The binder covers a surface of probable cyclic pyranopterin monophosphate synthase where a helix runs beside a strand, with hydrophobic side chains flanked by charged ones. All structures and binding effects described here are computed predictions, not laboratory measurements.

Target sequence: MPVFTHLDDDRARMVDVSAKGEVYRKAVATGTITLRPDTLSAIRDGTVVKGNVLATARVAATLAIKDTPRLIPMCHAIPVHGIDITFDYTKTGITATVTVISAGKTGVEMEALVGVSTALLTIWDMVKSAEKDEKGQYPVTGISDIRVLEKVKQDL

Starting 77-residue minibinder: GKSKEADIDLFLLFSKVDKMNAEQFVKFLKDMDKYLKENQGKEDWKFKGFKFYDKEAFIAAINVLKKILYRRFGIKL

Predicted complex (target, then binder):
Amino acid sequence: MPVFTHLDDDRARMVDVSAKGEVYRKAVATGTITLRPDTLSAIRDGTVVKGNVLATARVAATLAIKDTPRLIPMCHAIPVHGIDITFDYTKTGITATVTVISAGKTGVEMEALVGVSTALLTIWDMVKSAEKDEKGQYPVTGISDIRVLEKVKQDL
Amino acid sequence: GKSKEADIDLFLLFSKVDKMNAEQFVKFLKDMDKYLKENQGKEDWKFKGFKFYDKEAFIAAINVLKKILYRRFGIKL
Repeated sequence: MPVFTHLDDDRARMVDVSAKGEVYRKAVATGTITLRPDTLSAIRDGTVVKGNVLATARVAATLAIKDTPRLIPMCHAIPVHGIDITFDYTKTGITATVTVISAGKTGVEMEALVGVSTALLTIWDMVKSAEKDEKGQYPVTGISDIRVLEKVKQDL
Repeated sequence: GKSKEADIDLFLLFSKVDKMNAEQFVKFLKDMDKYLKENQGKEDWKFKGFKFYDKEAFIAAINVLKKILYRRFGIKL
């Protein structure tokens, strides 16, 4: 079974260890959560009581990527050979970007989308007490623009 | 990237944990807690061959794994 440790080098490594007939597949997905300024500051400063928000979101996203067929029942289990999860602050929120690499028979955009979605939901859950108003509503918080940025299919 | 190794390693860690029985899982978590205590000031966080981004990533992994242990086996650590 191929084991990949670097996304920059993954194609070369897949050629070195790949079974003949496997196809390199990559998908990149992104999405954004809008948050209150005070919440963004707390995330940056690591002062959220439940724990480090982005660290927890990364763990949750990775677990969700692994469990994609349990969440999206028509998806089949696939071999995952590379994962990259990054977070970027915007003026009003956080953008998550998830890359998934597989040497397999199907595209991995659903895994990337599941990773993004779960990362953003985890951020929401970790900070929800700070985001609620006095009536228990979320006047600011929203997830938007979940999309596939790139798909690559390449014979090895 | 060096930091990207942590994401795939965490995926592999979850795959390993899926195969553990209750005793193995409890021991794995106790070993993680021991590693955390003994490596507080370290910059390189590698546990049983699995690379982690940093201390906070390691703590987050412990917290999630404790939830999984409870869900699967009813054991609260």

The binder's first helix spans the target's helix and strand, while its third helix meets target N52, A55 and V59. Swaps always name binder residues, and each variant is built on and compared with the template, the best design so far.

Q: Is the D7M and A60N variant predicted to bind more tightly than the template?

A: No, far less tightly. Binder D7 forms a salt bridge with target R58 and a hydrogen bond to the target's I85 backbone, while binder A60 rests on target A55. Methionine can make neither polar link, but the variant cannot be placed reliably, so its contacts are unknown.

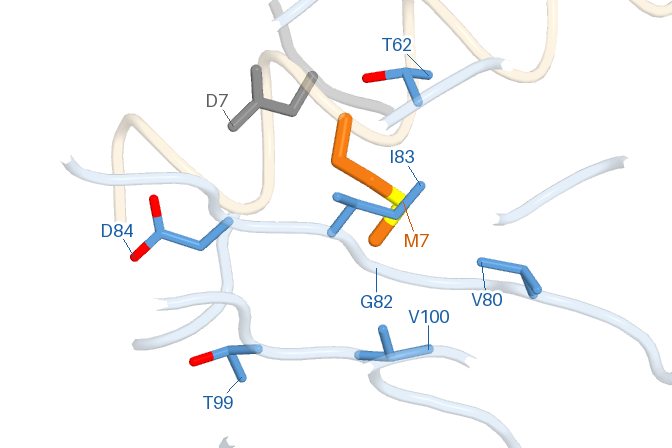
D7M overlaid on the template's pose, with the old side chain gray, the new one orange and target residues, including T62, I83 and D84, blue. The close-ups each come from a single predicted structure, whose polar contacts are dashed; the text counts only contacts that most of the models share.

Q: What's the binding verdict on L10Y with F11Q?

A: Unfavorable: much weaker predicted binding. Binder Y10 keeps target V59 and T62 and adds R58. Binder Q11 hydrogen-bonds to the target's T62 backbone but loses I65 and V80, suggesting that a polar link poorly replaces a ring in this hydrophobic patch.

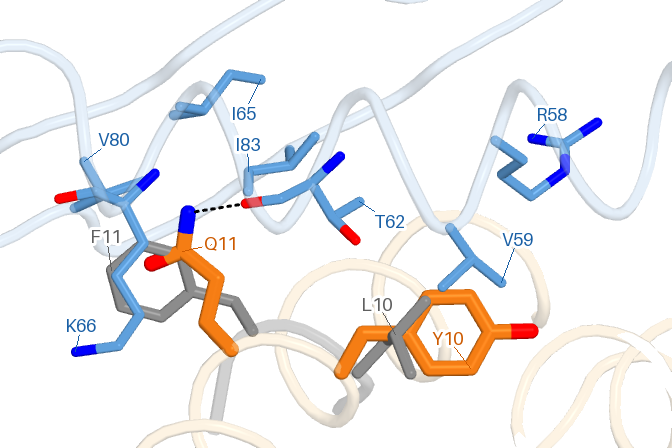
L10Y and F11Q with target R58, V59, T62, I65 and V80.

Q: Determine whether binding rises after K2T, Y53E and V64Y.

A: No, it is predicted to fall sharply. Binder T2 and E53 newly engage target R58, the latter through a salt bridge, and binder Y64 reaches target A60 as well as V59. The binder also shifts, perhaps to accommodate the bulky tyrosine.

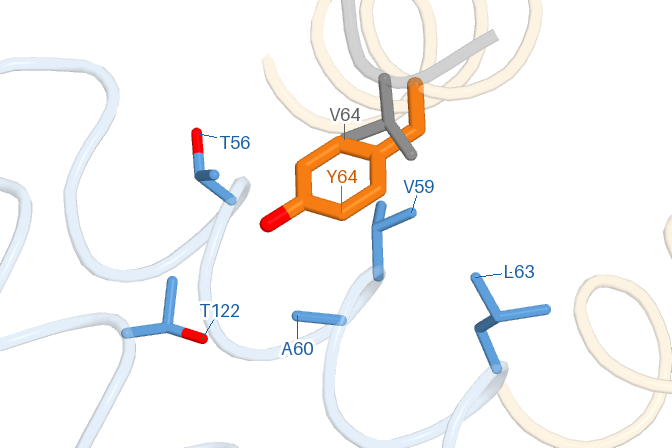
V64Y with target V59, A60 and L63.

Q: Predict the effect of D7N and F11Q on complex formation.

A: It is predicted to be strongly disfavored. Binder N7 bonds to the target's I83 backbone, abandoning R58 and I85. Binder Q11 again misses target I65 and V80, and binder F14 loses target K66. Either swap could be costly.

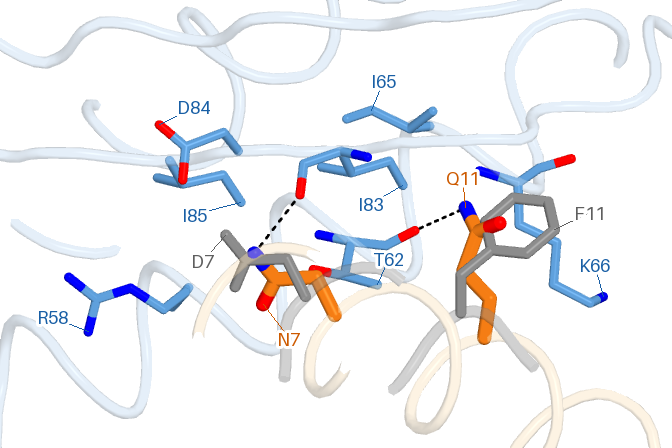
D7N and F11Q with target R58, T62, I83 and I85.

Q: Does the G1S and D7M variant bind more tightly than the template?

A: No, it is predicted to bind less tightly. Binder position 1 contributes little contact either way. Binder M7 still lies against target R58, I83 and I85, but lacks the salt bridge and backbone hydrogen bond, which probably explains the decline.

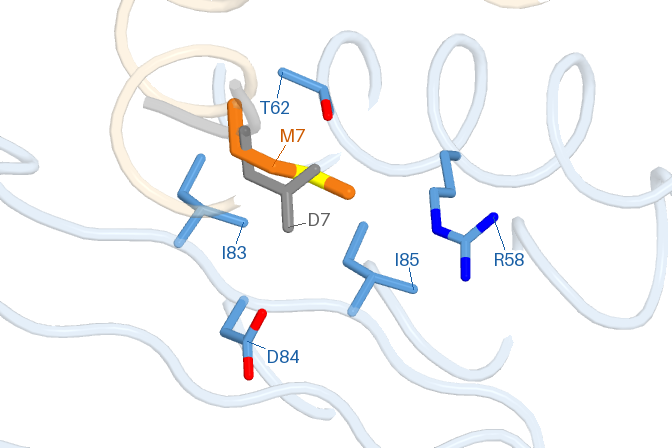
D7M with target R58, I83 and I85.

Q: What's the binding verdict on D7E with L10F?

A: Unfavorable: computed binding is much weaker. Binder E7 retains the bridge to target R58 but loses the I85 backbone bond, and binder I8 leaves target G82. Binder F10 meets target V59 and T62, as leucine did. Glutamate may be too long, or the ring too bulky.

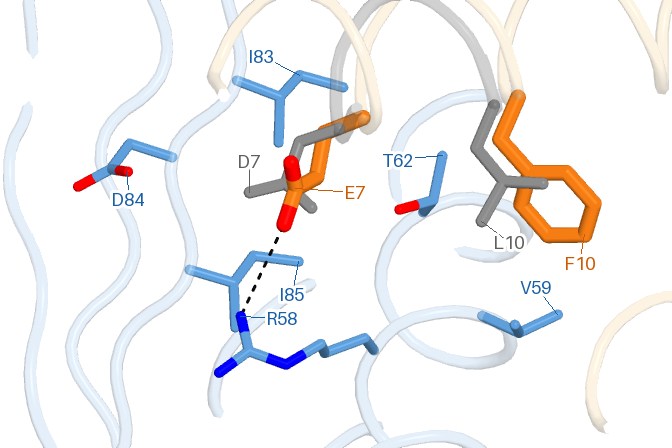
D7E and L10F with target R58, V59, T62 and I85.

Q: Determine whether binding rises after F11L and D18A.

A: No, modelled binding falls steeply. Binder L11 no longer reaches target I65, binder A18 cannot form aspartate's salt bridge with target K66, and the pose moves. Poorer filling and the missing charge pair may both contribute.

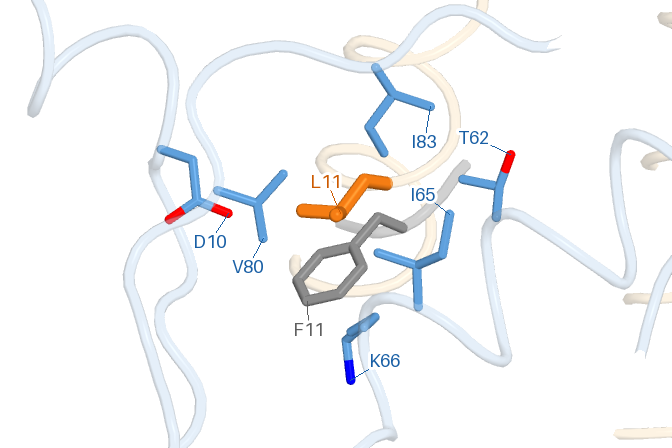
F11L with target I65, K66, V80 and I83.

Q: Predict the effect of S15K and A61L on complex formation.

A: It is predicted to be favored, and this variant becomes the template. The original small side chains only grazed their partners, whereas binder K15 now lies against target K66 and binder L61 against target V59. Longer side chains plausibly close gaps, despite the lysines' like charges. In this template, binder Y53 also hydrogen-bonds to target R58.

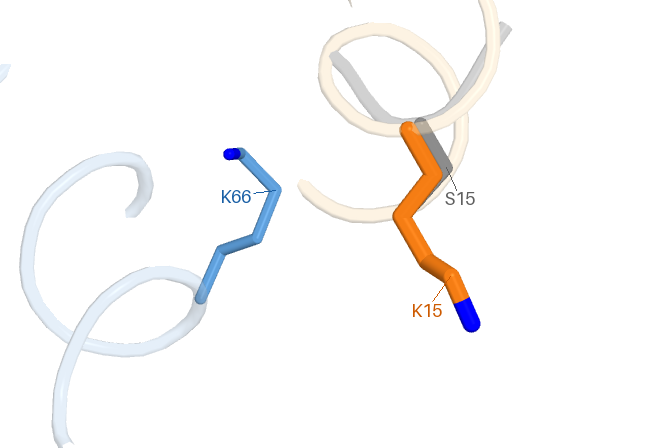
S15K with target K66.

Q: Does the K15D, Y53W and L61V variant bind more tightly than the template?

A: No, far less tightly in the prediction. Binder D15 gains a salt bridge to target K66, but binder W53 lacks the hydrogen bond to target R58 and binder V61 scarcely reaches target V59. The new charge pair apparently cannot offset the other changes.

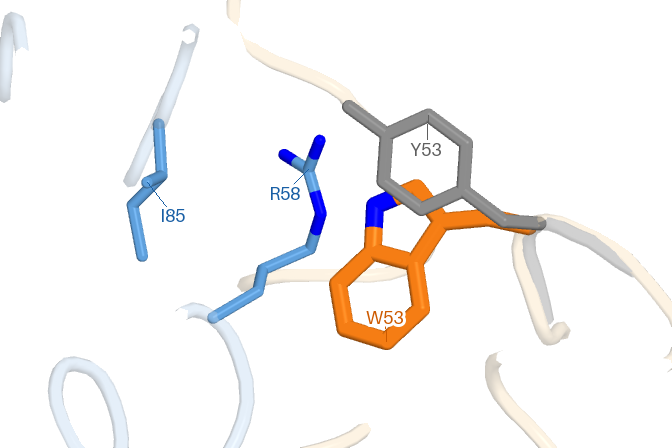
Y53W with target R58 and I85.

Q: What's the binding verdict on D7Y with E56H?

A: Unfavorable: weaker predicted binding. Binder Y7 keeps the bond to the target's I85 backbone but trades the R58 salt bridge for a hydrogen bond, while binder Y53 loses its own bond to that arginine. Binder H56 still meets target N52, so the changes around the arginine seem the likelier cause.

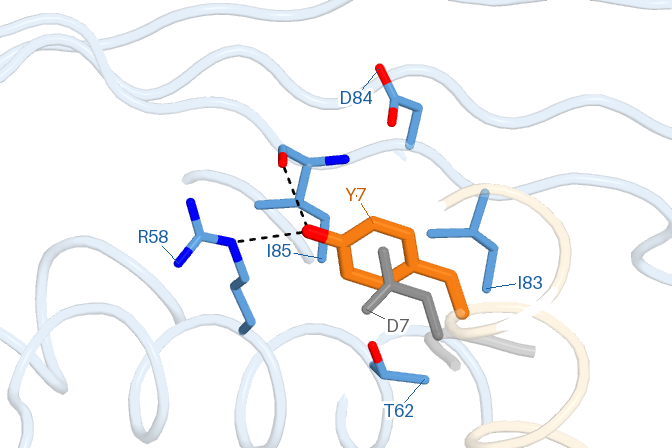
D7Y with target R58, I83, D84 and I85.

Q: Determine whether binding rises after D7F, D18Y and Y53Q.

A: No, it is expected to fall greatly. The swaps remove the acids paired with target R58 and K66, along with the tyrosine against that arginine. Those losses are plausible causes, but no dependable pose emerges to show the new contacts.

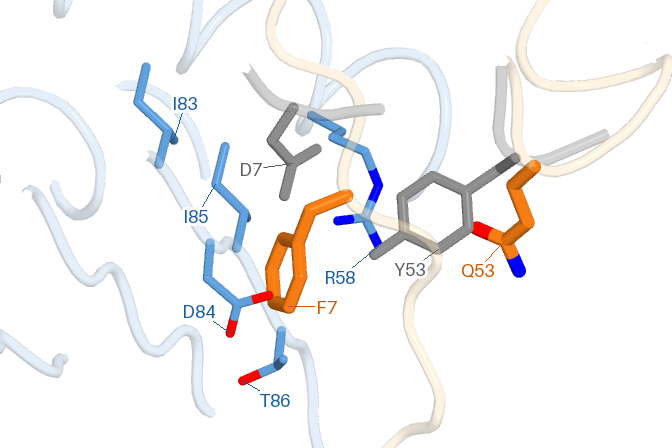
D7F and Y53Q overlaid on the template's pose, with target R58, I83 and I85.

Q: Predict the effect of L10H, F11Y and F14D on complex formation.

A: It is predicted to be disfavored. Binder H10 and D14 both lose target V59, and binder Y11 loses target I65. Although the new aspartate forms a salt bridge with target K66, stripping hydrophobic cover from the valine may cost more.

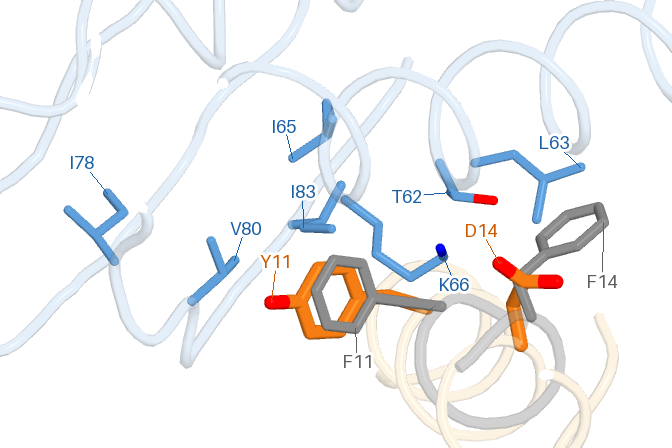
F11Y and F14D with target L63, I65, K66 and V80.

Q: Does the F11Y, Y53L and L61A variant bind more tightly than the template?

A: No, it is predicted to bind about as tightly, so the template stays. Binder Y11 holds target K66, V80 and I83, binder L53 touches target R58 without a hydrogen bond, and binder A61 only brushes target V59. New contacts, from binder S3 to target D84 and binder I68 to target L63, may balance the losses.

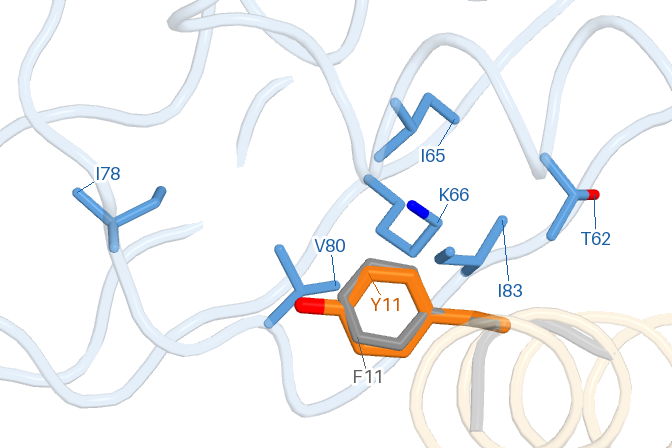
F11Y with target I65, K66, V80 and I83.

Q: What's the binding verdict on F14V with L61R?

A: Unfavorable: far weaker modelled binding. In the template, binder F14 spans target V59, L63 and K66, and binder L61 covers the same valine. Shrinking one and charging the other could spoil this hydrophobic cluster, though the variant's placement is too uncertain to confirm it.

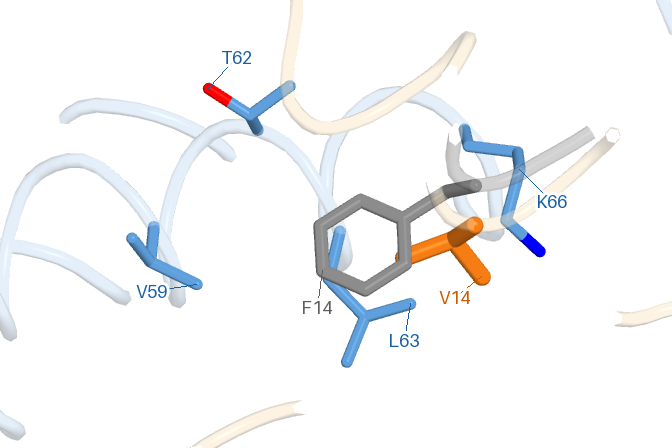
F14V overlaid on the template's pose, with target V59, T62, L63 and K66.

Q: Determine whether binding rises after S3T, F11Y and A57V.

A: Yes, predicted binding rises, and all three swaps join the template. Binder V57 settles on target A55, which alanine hardly reached, and binder A60 gains target T56. Binder Y11 keeps target K66, V80 and I83 but not I65, binder T3 makes no lasting contact, and binder Y53 loses its hydrogen bond. A snugger third helix may explain the gain, though no swap is tested alone.

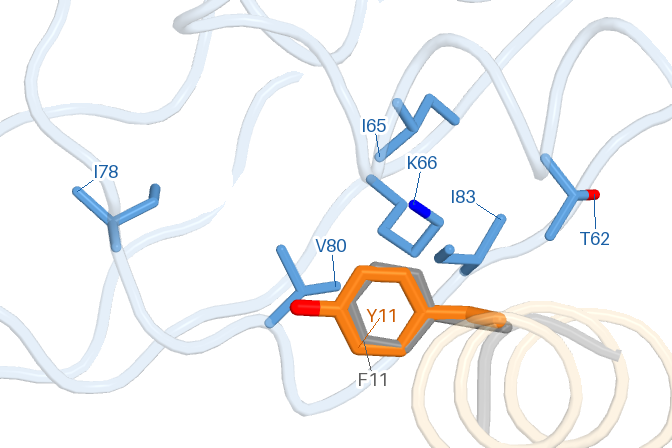
F11Y with target T62, K66, V80 and I83.

Q: Predict the effect of K4A, I8Y and L61A on complex formation.

A: It is predicted to be essentially unaffected, and the template is kept. The backbone of binder A4 gains a hydrogen bond to target D84, while binder Y8 bonds to the target's V80 backbone but loses I83. Binder A61 largely gives up target V59, so gains and losses may cancel.

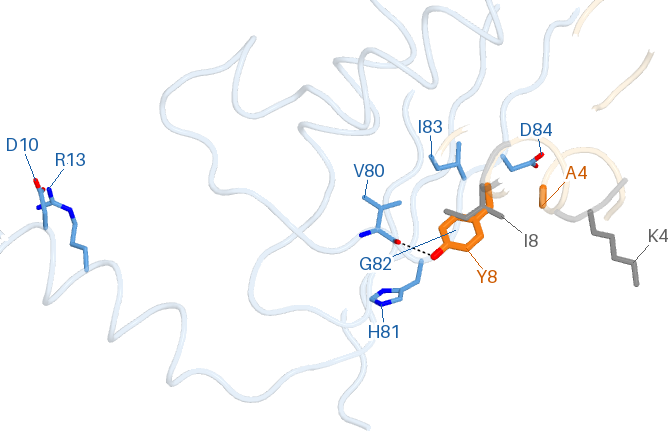
K4A and I8Y with target V80, H81, G82 and D84.

The best design carries S3T, F11Y, S15K, A57V and A61L, and is predicted to bind far better than the start.

Final sequence: GKTKEADIDLYLLFKKVDKMNAEQFVKFLKDMDKYLKENQGKEDWKFKGFKFYDKEVFIALINVLKKILYRRFGIKL

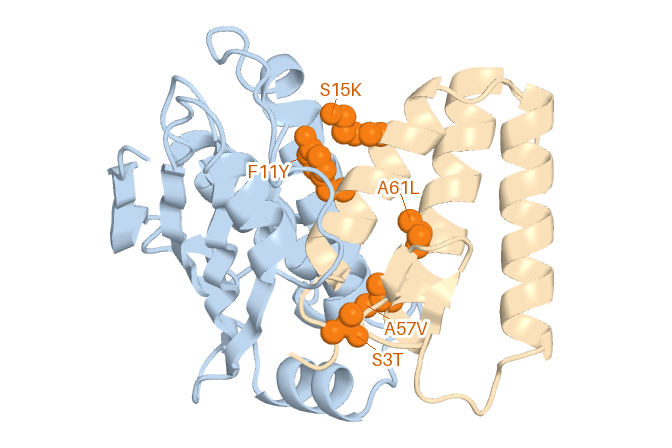
The final complex, with the target pale blue, the binder pale orange and side chains that differ from the start as orange spheres.

The predictions favor aspartate at binder position 7, where it reaches both target R58 and the I85 backbone. Every replacement fares worse, although always alongside other swaps. They also favor phenylalanine or tyrosine at binder position 11 against target K66, V80 and I83, with binder I8 covering the neighboring strand and hydrophobic binder L10 and F14 around target V59. Binder K15 and D18 flank target K66, the aspartate supplying a salt bridge.

On the binder's third helix, the preferred face is nonpolar: V57, A60, L61 and V64 cover target A55, T56 and V59. Alanine at binder position 61 is tolerated in variants that gain contacts elsewhere. The predictions argue against glutamine at position 11, charged replacements facing target V59, and assuming that an extra salt bridge will repay lost packing.